A tryptophan in a loop, just ahead of a helix bearing a tyrosine and a second tryptophan, is the most distinctive residue of the site examined here. The target was a bacterial STAS domain-containing protein, and the binder was a nanobody.

Target sequence: MTLKIEKVSDGRKTVVRLSGRLRSEHLDELKTQIDGDQSRIALDLDGVTLVDVEVIRFLNACEESGVDLLNCWPYIREWMLREQH

Starting nanobody: QVQLVESGGGMVQPGGSLRLSCAASGFTSSDSVDSWVRRAPGKGPEWVSVIVEEAGYISYADSVEGRFTISRDNAKNTLYLQMNSLKPEDTALYYCARLGQVDDKAKLYWGQGTQVTVSS

Folding the sequences together gives this model.
């Protein structure tokens, strides 16, 4: 399984669409894709099935920085909440 | 054709135990997110437990933690929910769900549900 990253921008908002398994080894590349104005960036997680704990921490940090998280599966949301403690 | 089939539901007295099973067929990969979800009368769905074996992650809803145990038997391609110390509020239709990858897209597969009724 591989990670696919697709980026779509309309000049106001950039949507970074992720598909596959998102693991800690992908975070450096993903950070380069979301560098810039965090309030104008969304991560579309509809295609993301498997994550690890480092990704969960990264997603929490993204949301705190103003990045929108779209179509996040319920188990990821629950795990993110548990990791805030 | 993929299929999830739940079994093991029934009527039981408070304090009793049940073991739910969810037999999976037609899947080609063991890489999956497996869950038990319940819907009590007049309530929306509640995610009871999740197992992501590849990530070493297991979680439970607060209402069932310490009483329920999720597990998988990969040789039988079967998901289990061991339910102990059952309470009337555990009465619900219990579904298994599997989140898997099809092409570029995640897809959530559901079973038909198995009824658990806890009453004297």
């Amino acid at each position: 399984m591989t990670l696919k990253i697709e980026k779509v921008s309309d000049g106001r908002k950039t949507v970074v669409r992720l598909s596959g398994r998102l693991r800690s080894e992908h975070l450096d590349e993903l950070k380069t894709q979301i560098d810039g104005d965090q309030s104008r960036i969304a991560l579309d997680l509809d295609g993301v099935t498997l994550v690890d704990v480092e990704v969960i921490r990264f997603l929490n940090a993204c949301e705190e920085s103003g990045v929108d998280l779209l179509n996040c599966w319920p188990y990821i949301r629950e795990w993110m909440l548990r990791e805030q403690h | 054709q993929v299929q999830l089939v739940e079994s093991g539901g029934g009527m039981v007295q408070p304090g009793g135990s049940l073991r739910l099973s969810c037999a999976a067929s037609g899947f080609t990969s063991s890489d999956s997110v497996d869950s038990w979800v319940r819907r009590a009368p007049g309530k929306g769905p509640e995610w009871v437990s999740v197992i992501v074996e590849e990530a070493g992650y297991i979680s439970y809803a607060d209402s069932v933690e310490g009483r329920f145990t999720i597990s998988r038997d990969n040789a039988k391609n079967t998901l289990y929910l061991q339910m102990n110390s059952l309470k009337p509020e555990d009465t619900a239709l219990y579904y298994c769900a599997r989140l898997g990858q099809v092409d570029d897209k995640a897809k959530l597969y559901w079973g038909q549900g198995t009824q658990v009724t806890v009453s004297s």

All structures were predicted, and effects on binding were assessed from the computed interfaces rather than measured. Each mutant was compared with its parent, the best design up to that point. Numbering is sequential along each chain, not by an antibody scheme. All mutations were in the nanobody, whose binding loops are CDR1, CDR2 and CDR3.

## Mutant 1

Gly100→Ala and Leu108→Glu changed CDR3 of the starting design, which had no reliable pose from which to read contacts. The mutant ranked better and became the parent. Glu108 lay against target Trp73, while Ala100 only grazed target Thr49. Glutamate may suit a partly exposed tryptophan, and alanine may stiffen the loop, but their effects were not separated.

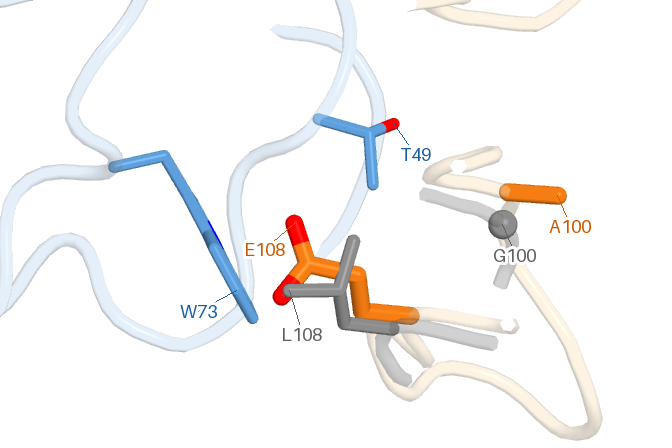
Leu108→Glu and Gly100→Ala with target Thr49 and Trp73, showing old side chains in gray, new ones in orange and target residues in blue. The close-ups each come from a single predicted structure, whose polar contacts are dashed; the text counts only contacts that most of the models share.

## Mutant 2

Glu53→Ile in CDR2 accompanied Gln101→Phe in CDR3. Glu53 had no consistent contact, whereas Gln101 hydrogen-bonded to target Thr49 and the backbone of Gly20 and Gly47. Predicted binding was reduced. Ile53 found no steady partner, Phe101 rested on target Ser19, Gly20 and Thr49, and binder Glu54 lost its salt bridge to target Arg23. The ring's packing probably could not replace the amide's hydrogen bonds.

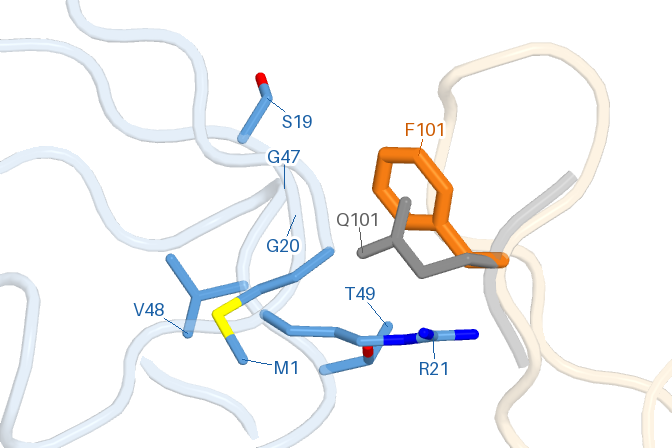
Gln101→Phe with target residues including Ser19, Gly20, Gly47 and Thr49.

## Mutant 3

Glu54→Tyr replaced the CDR2 partner of target Arg23, and Asp104→Trp replaced a CDR3 residue that just reached target Met1. The calculation favored the pair, and both were carried forward. Trp104 spread across target Met1, Leu3, Lys4 and Ser19, while Tyr54 brushed target Leu50. Covering these mostly strand residues with an indole plausibly outweighed losing the salt bridge and the contact between binder Val50 and target Tyr75.

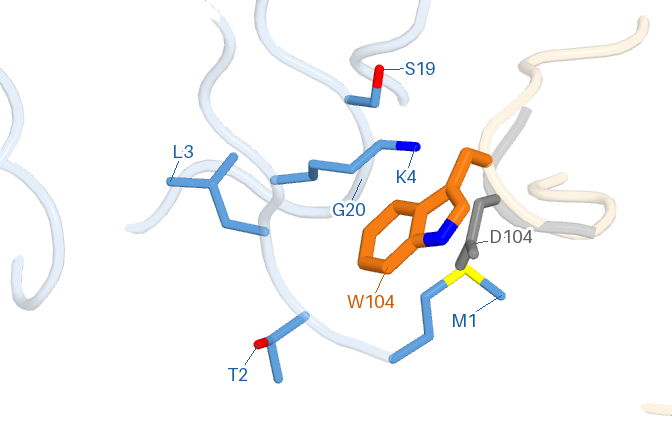
Asp104→Trp with target Met1 through Lys4, Ser19 and Gly20.

## Mutant 4

Leu99→His and Trp104→Asp altered CDR3, where Leu99 sat against target Thr49, Trp73 and Tyr75 and Trp104 covered the target's N-terminal patch. The mutant ranked far worse and could not be placed reliably. Both mutations put polar groups where hydrophobic side chains had packed, which may explain the loss.

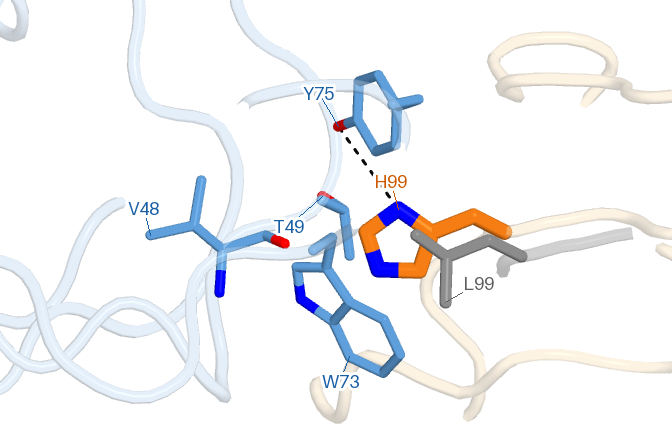
Leu99→His with target Val48, Thr49, Trp73 and Tyr75.

## Mutant 5

Leu99→Trp enlarged the residue facing target Thr49, Trp73 and Tyr75, and Ala100→Gln enlarged its neighbor, which skimmed Thr49. The combination was predicted to be severely damaging. No dependable pose emerged, possibly because the added bulk crowded the interface.

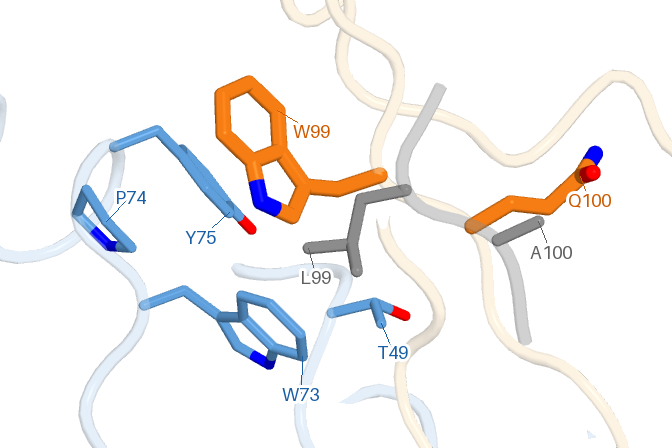
Leu99→Trp and Ala100→Gln with target Thr49, Trp73, Pro74 and Tyr75.

## Mutant 6

Tyr54→His changed a light contact with target Leu50, and Gln101→Val changed the residue hydrogen-bonded to target Gly47 and Thr49. Predicted binding was greatly reduced, and the complex became uncertain. Valine, like phenylalanine earlier, cannot form side-chain hydrogen bonds, a likely cause although His54 may have contributed.

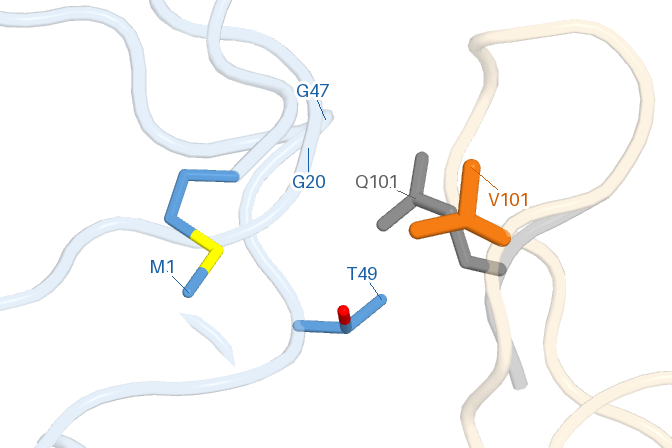
Gln101→Val with target Met1, Gly20, Gly47 and Thr49.

## Mutant 7

Leu99→Phe was paired with Asp103→Phe in CDR3. Leu99 met target Thr49, Trp73 and Tyr75, while Asp103 scarcely reached Met1. The calculation disfavored this mutant. Phe99 kept the same partners, and Phe103 only grazed target Met1 and Gly20. Binder Trp47, Val50 and Val52 gained packing on the target helix, but binder Asp31, Gln101 and Trp104 each lost some elsewhere, suggesting that the extra bulk shifted the fit.

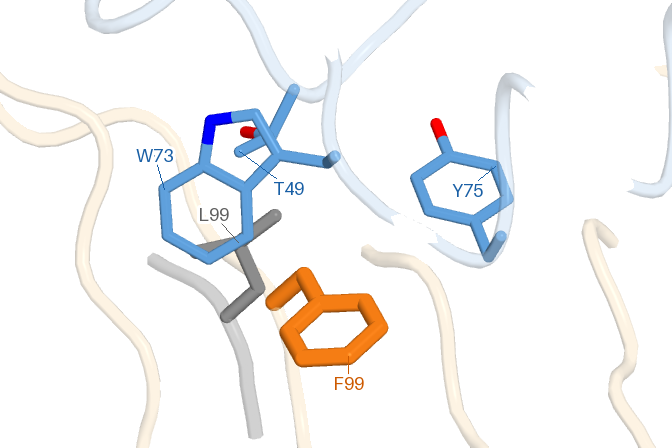
Leu99→Phe with target Thr49, Trp73 and Tyr75.

## Mutant 8

Val33→Leu lengthened a CDR1 residue touching target Tyr75, and Trp104→His shrank the ring on target Met1, Leu3, Lys4 and Ser19. The mutant ranked far worse, with no trustworthy pose. Crowding at position 33 or poorer coverage at 104 could have been responsible.

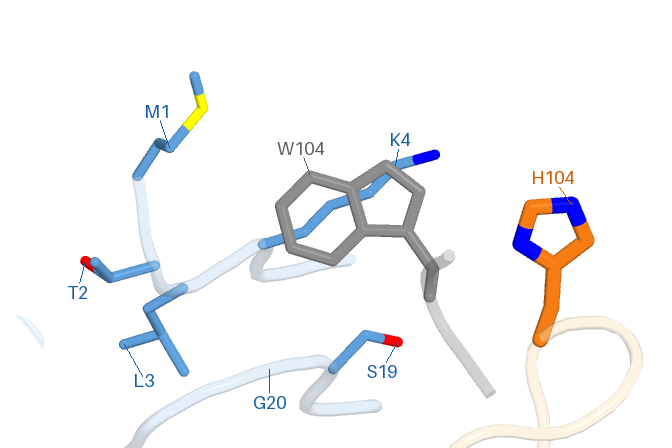
Trp104→His with target Met1 through Lys4, Ser19 and Gly20.

## Mutant 9

Tyr57→Leu in CDR2 and Trp104→Asn replaced the rings resting on target Trp79 and the N-terminal patch, respectively. Predicted binding was reduced. The nanobody adopted a different pose, with Leu57 against target Glu78, Trp79 and Arg82 and Asn104 lacking a stable contact. The added helix contacts apparently did not compensate for the vacated patch.

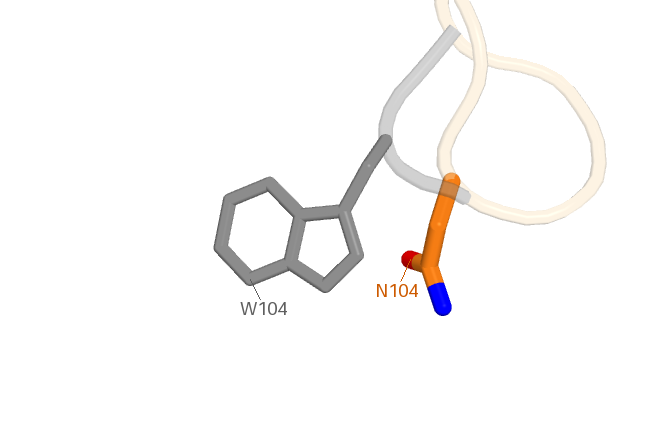
Trp104→Asn, with the old binder laid onto the new pose and no target residue close enough to draw.

## Mutant 10

Trp104→Asp and Glu108→Leu restored the starting residues at positions touching the target's N-terminal patch and Trp73. The calculation strongly disfavored the reversion. Like the starting design, it had no reliable pose, consistent with one or both replaced residues helping to seat CDR3.

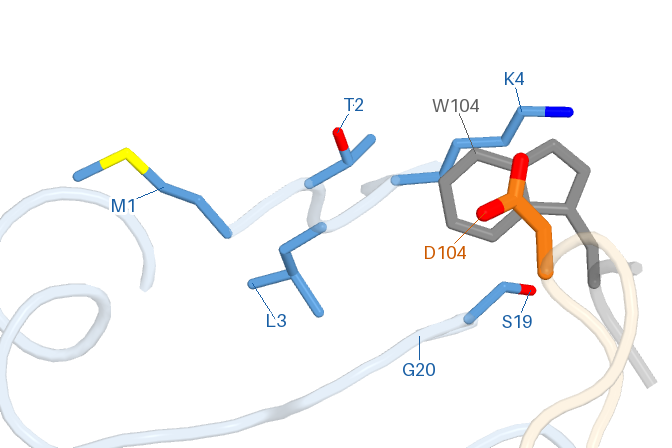
Trp104→Asp with target Met1 through Lys4, Ser19 and Gly20.

## Mutant 11

Asp103→Ile and Trp104→Val introduced branched side chains where Asp103 had brushed target Met1 and Trp104 had covered Met1, Leu3, Lys4 and Ser19. Predicted binding was sharply reduced. Ile103 made no lasting contact, and Val104 only skimmed target Ser19, Gly20 and Gly47. Hydrophobicity without the reach of tryptophan seemed insufficient.

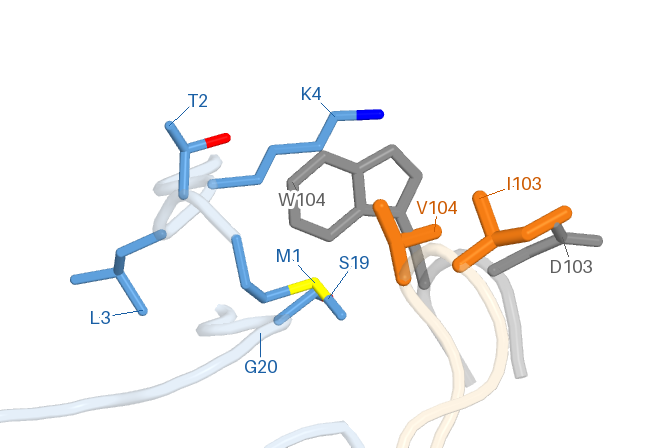
Trp104→Val and Asp103→Ile with target Met1 through Lys4, Ser19 and Gly20.

## Mutant 12

Asp31→Glu in CDR1 accompanied Gln101→Ser. Asp31 formed a salt bridge with target Arg21 and touched Leu50, while Gln101 hydrogen-bonded to target Gly47 and Thr49. The mutant ranked worse. Glu31 kept the Leu50 contact and paired with both target Arg21 and Arg23, but Ser101 hardly reached Gly20 and Thr49. Serine was probably too short to preserve the hydrogen bonds.

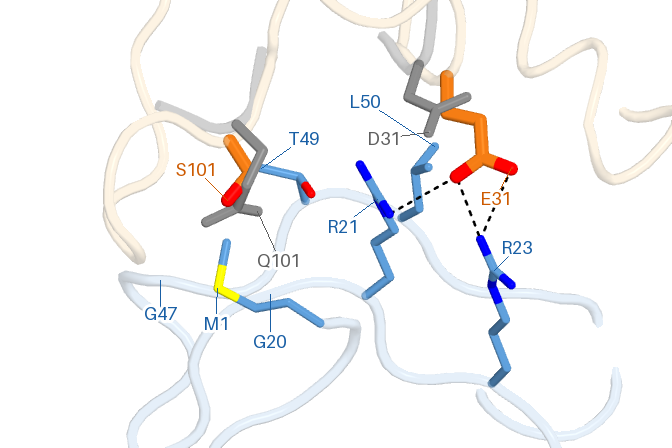
Asp31→Glu and Gln101→Ser with target residues including Gly20, Arg21, Arg23, Thr49 and Leu50.

## Mutant 13

Tyr57→Phe and Ser59→Asp changed CDR2, where Tyr57 lay on target Trp79 and Ser59 hydrogen-bonded to target Arg82. The pair was predicted to be highly damaging. Phe57 stayed on Trp79, and Asp59 formed a salt bridge with Arg82 but approached target Glu78, probably incurring repulsion. Binder Tyr54 gained a hydrogen bond to the target Val51 backbone, while binder Asp31 lost packing against target Arg21 and Leu50.

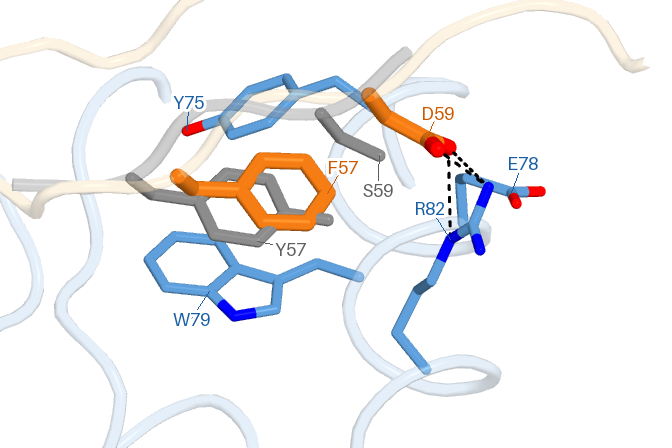
Tyr57→Phe and Ser59→Asp with target Tyr75, Glu78, Trp79 and Arg82.

## Mutant 14

Asp31→Tyr and Ser59→Gln replaced the polar partners of target Arg21 and Arg82, respectively. This mutant ranked far worse than the parent. Tyr31 leaned on target Arg21 and Leu50, and Gln59 on Arg82, but the salt bridge and hydrogen bond were gone. Packing alone appeared to serve these arginines poorly.

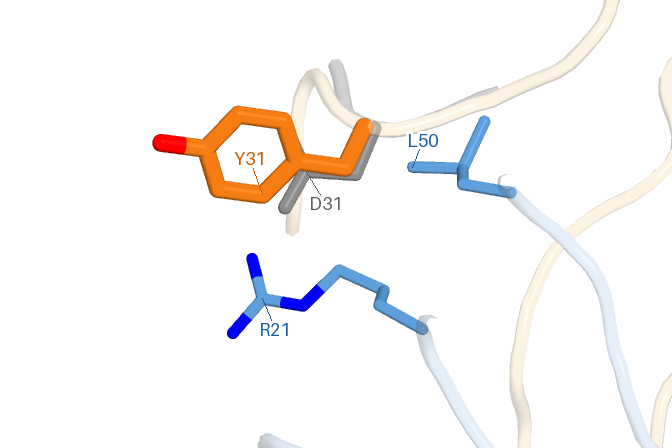
Asp31→Tyr with target Arg21 and Leu50.

## Mutant 15

Tyr54→Ile altered the residue grazing target Leu50, and Leu99→Tyr the one against target Thr49, Trp73 and Tyr75. The calculation strongly disfavored the mutant and gave no dependable contacts to interpret. Every ring tried at position 99 accompanied a decline, suggesting a preference for leucine's shape, although none was tested alone.

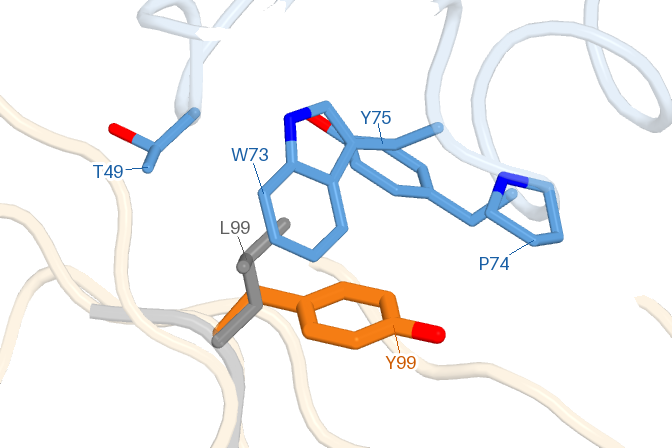
Leu99→Tyr with target Thr49, Trp73, Pro74 and Tyr75.

## Mutant 16

Tyr57→Ile and Ser59→Pro replaced the ring on target Trp79 and the hydrogen-bond partner of target Arg82. Predicted binding was greatly improved, and both were kept. Ile57 had no steady contact, while Pro59 packed against Arg82 and hydrogen-bonded to it through the backbone. Framework Trp47 gained a backbone hydrogen bond to Arg82 and contact with target Pro74, and binder Val50 regained target Tyr75. Binder Ala55 left Trp79, and binder Tyr60 lost its backbone bond to Arg82. A stiffer, less bulky CDR2 may have settled better against the helix.

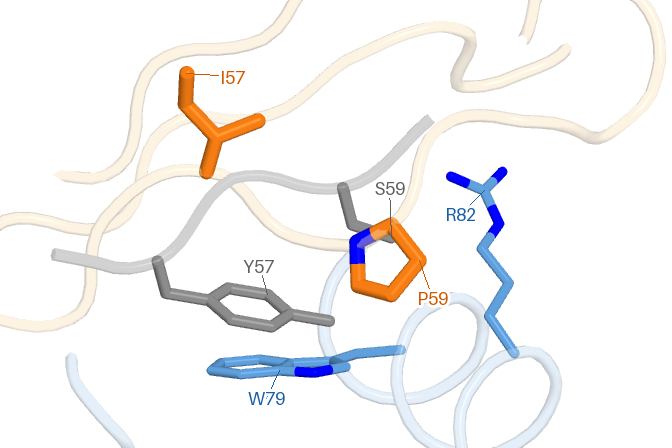
Ser59→Pro and Tyr57→Ile with target Trp79 and Arg82, the old binder laid onto the new pose.

## The resulting design

Mutant 16 was the best overall, ranking far better than the start with a confidently predicted interface. It carried Glu54→Tyr, Tyr57→Ile, Ser59→Pro, Gly100→Ala, Asp104→Trp and Leu108→Glu.

Final nanobody: QVQLVESGGGMVQPGGSLRLSCAASGFTSSDSVDSWVRRAPGKGPEWVSVIVEYAGIIPYADSVEGRFTISRDNAKNTLYLQMNSLKPEDTALYYCARLAQVDWKAKEYWGQGTQVTVSS

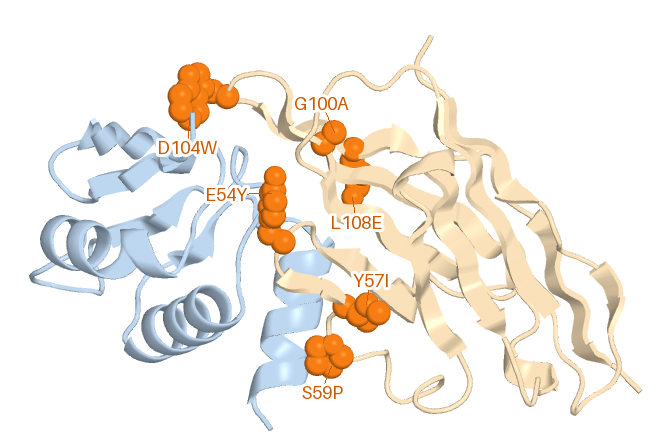
The final complex, with the target in pale blue, the binder in pale orange and side chains that differ from the start as orange spheres.

Because mutations came in pairs, preferences at single positions remain inferences. In CDR3, the predictions favored a large aromatic at 104 over the target's N-terminal patch, a long hydrogen-bonding amide at 101 reaching target Gly47 and Thr49, leucine at 99 against target Trp73 and Tyr75, and glutamate at 108 beside Trp73. Elsewhere they favored an acid at 31 facing target Arg21 and proline at 59 against target Arg82, accompanied by isoleucine at 57. Binder Val33, Trp47, Val50, Val52 and Ile58 supplied hydrophobic cover for the target helix.

The predictions argued against rings at 99, smaller residues at 104, side chains unable to keep the hydrogen bonds at 101, negative charge at 59 near target Glu78, and trading polar bonds to target Arg21 and Arg82 for packing alone.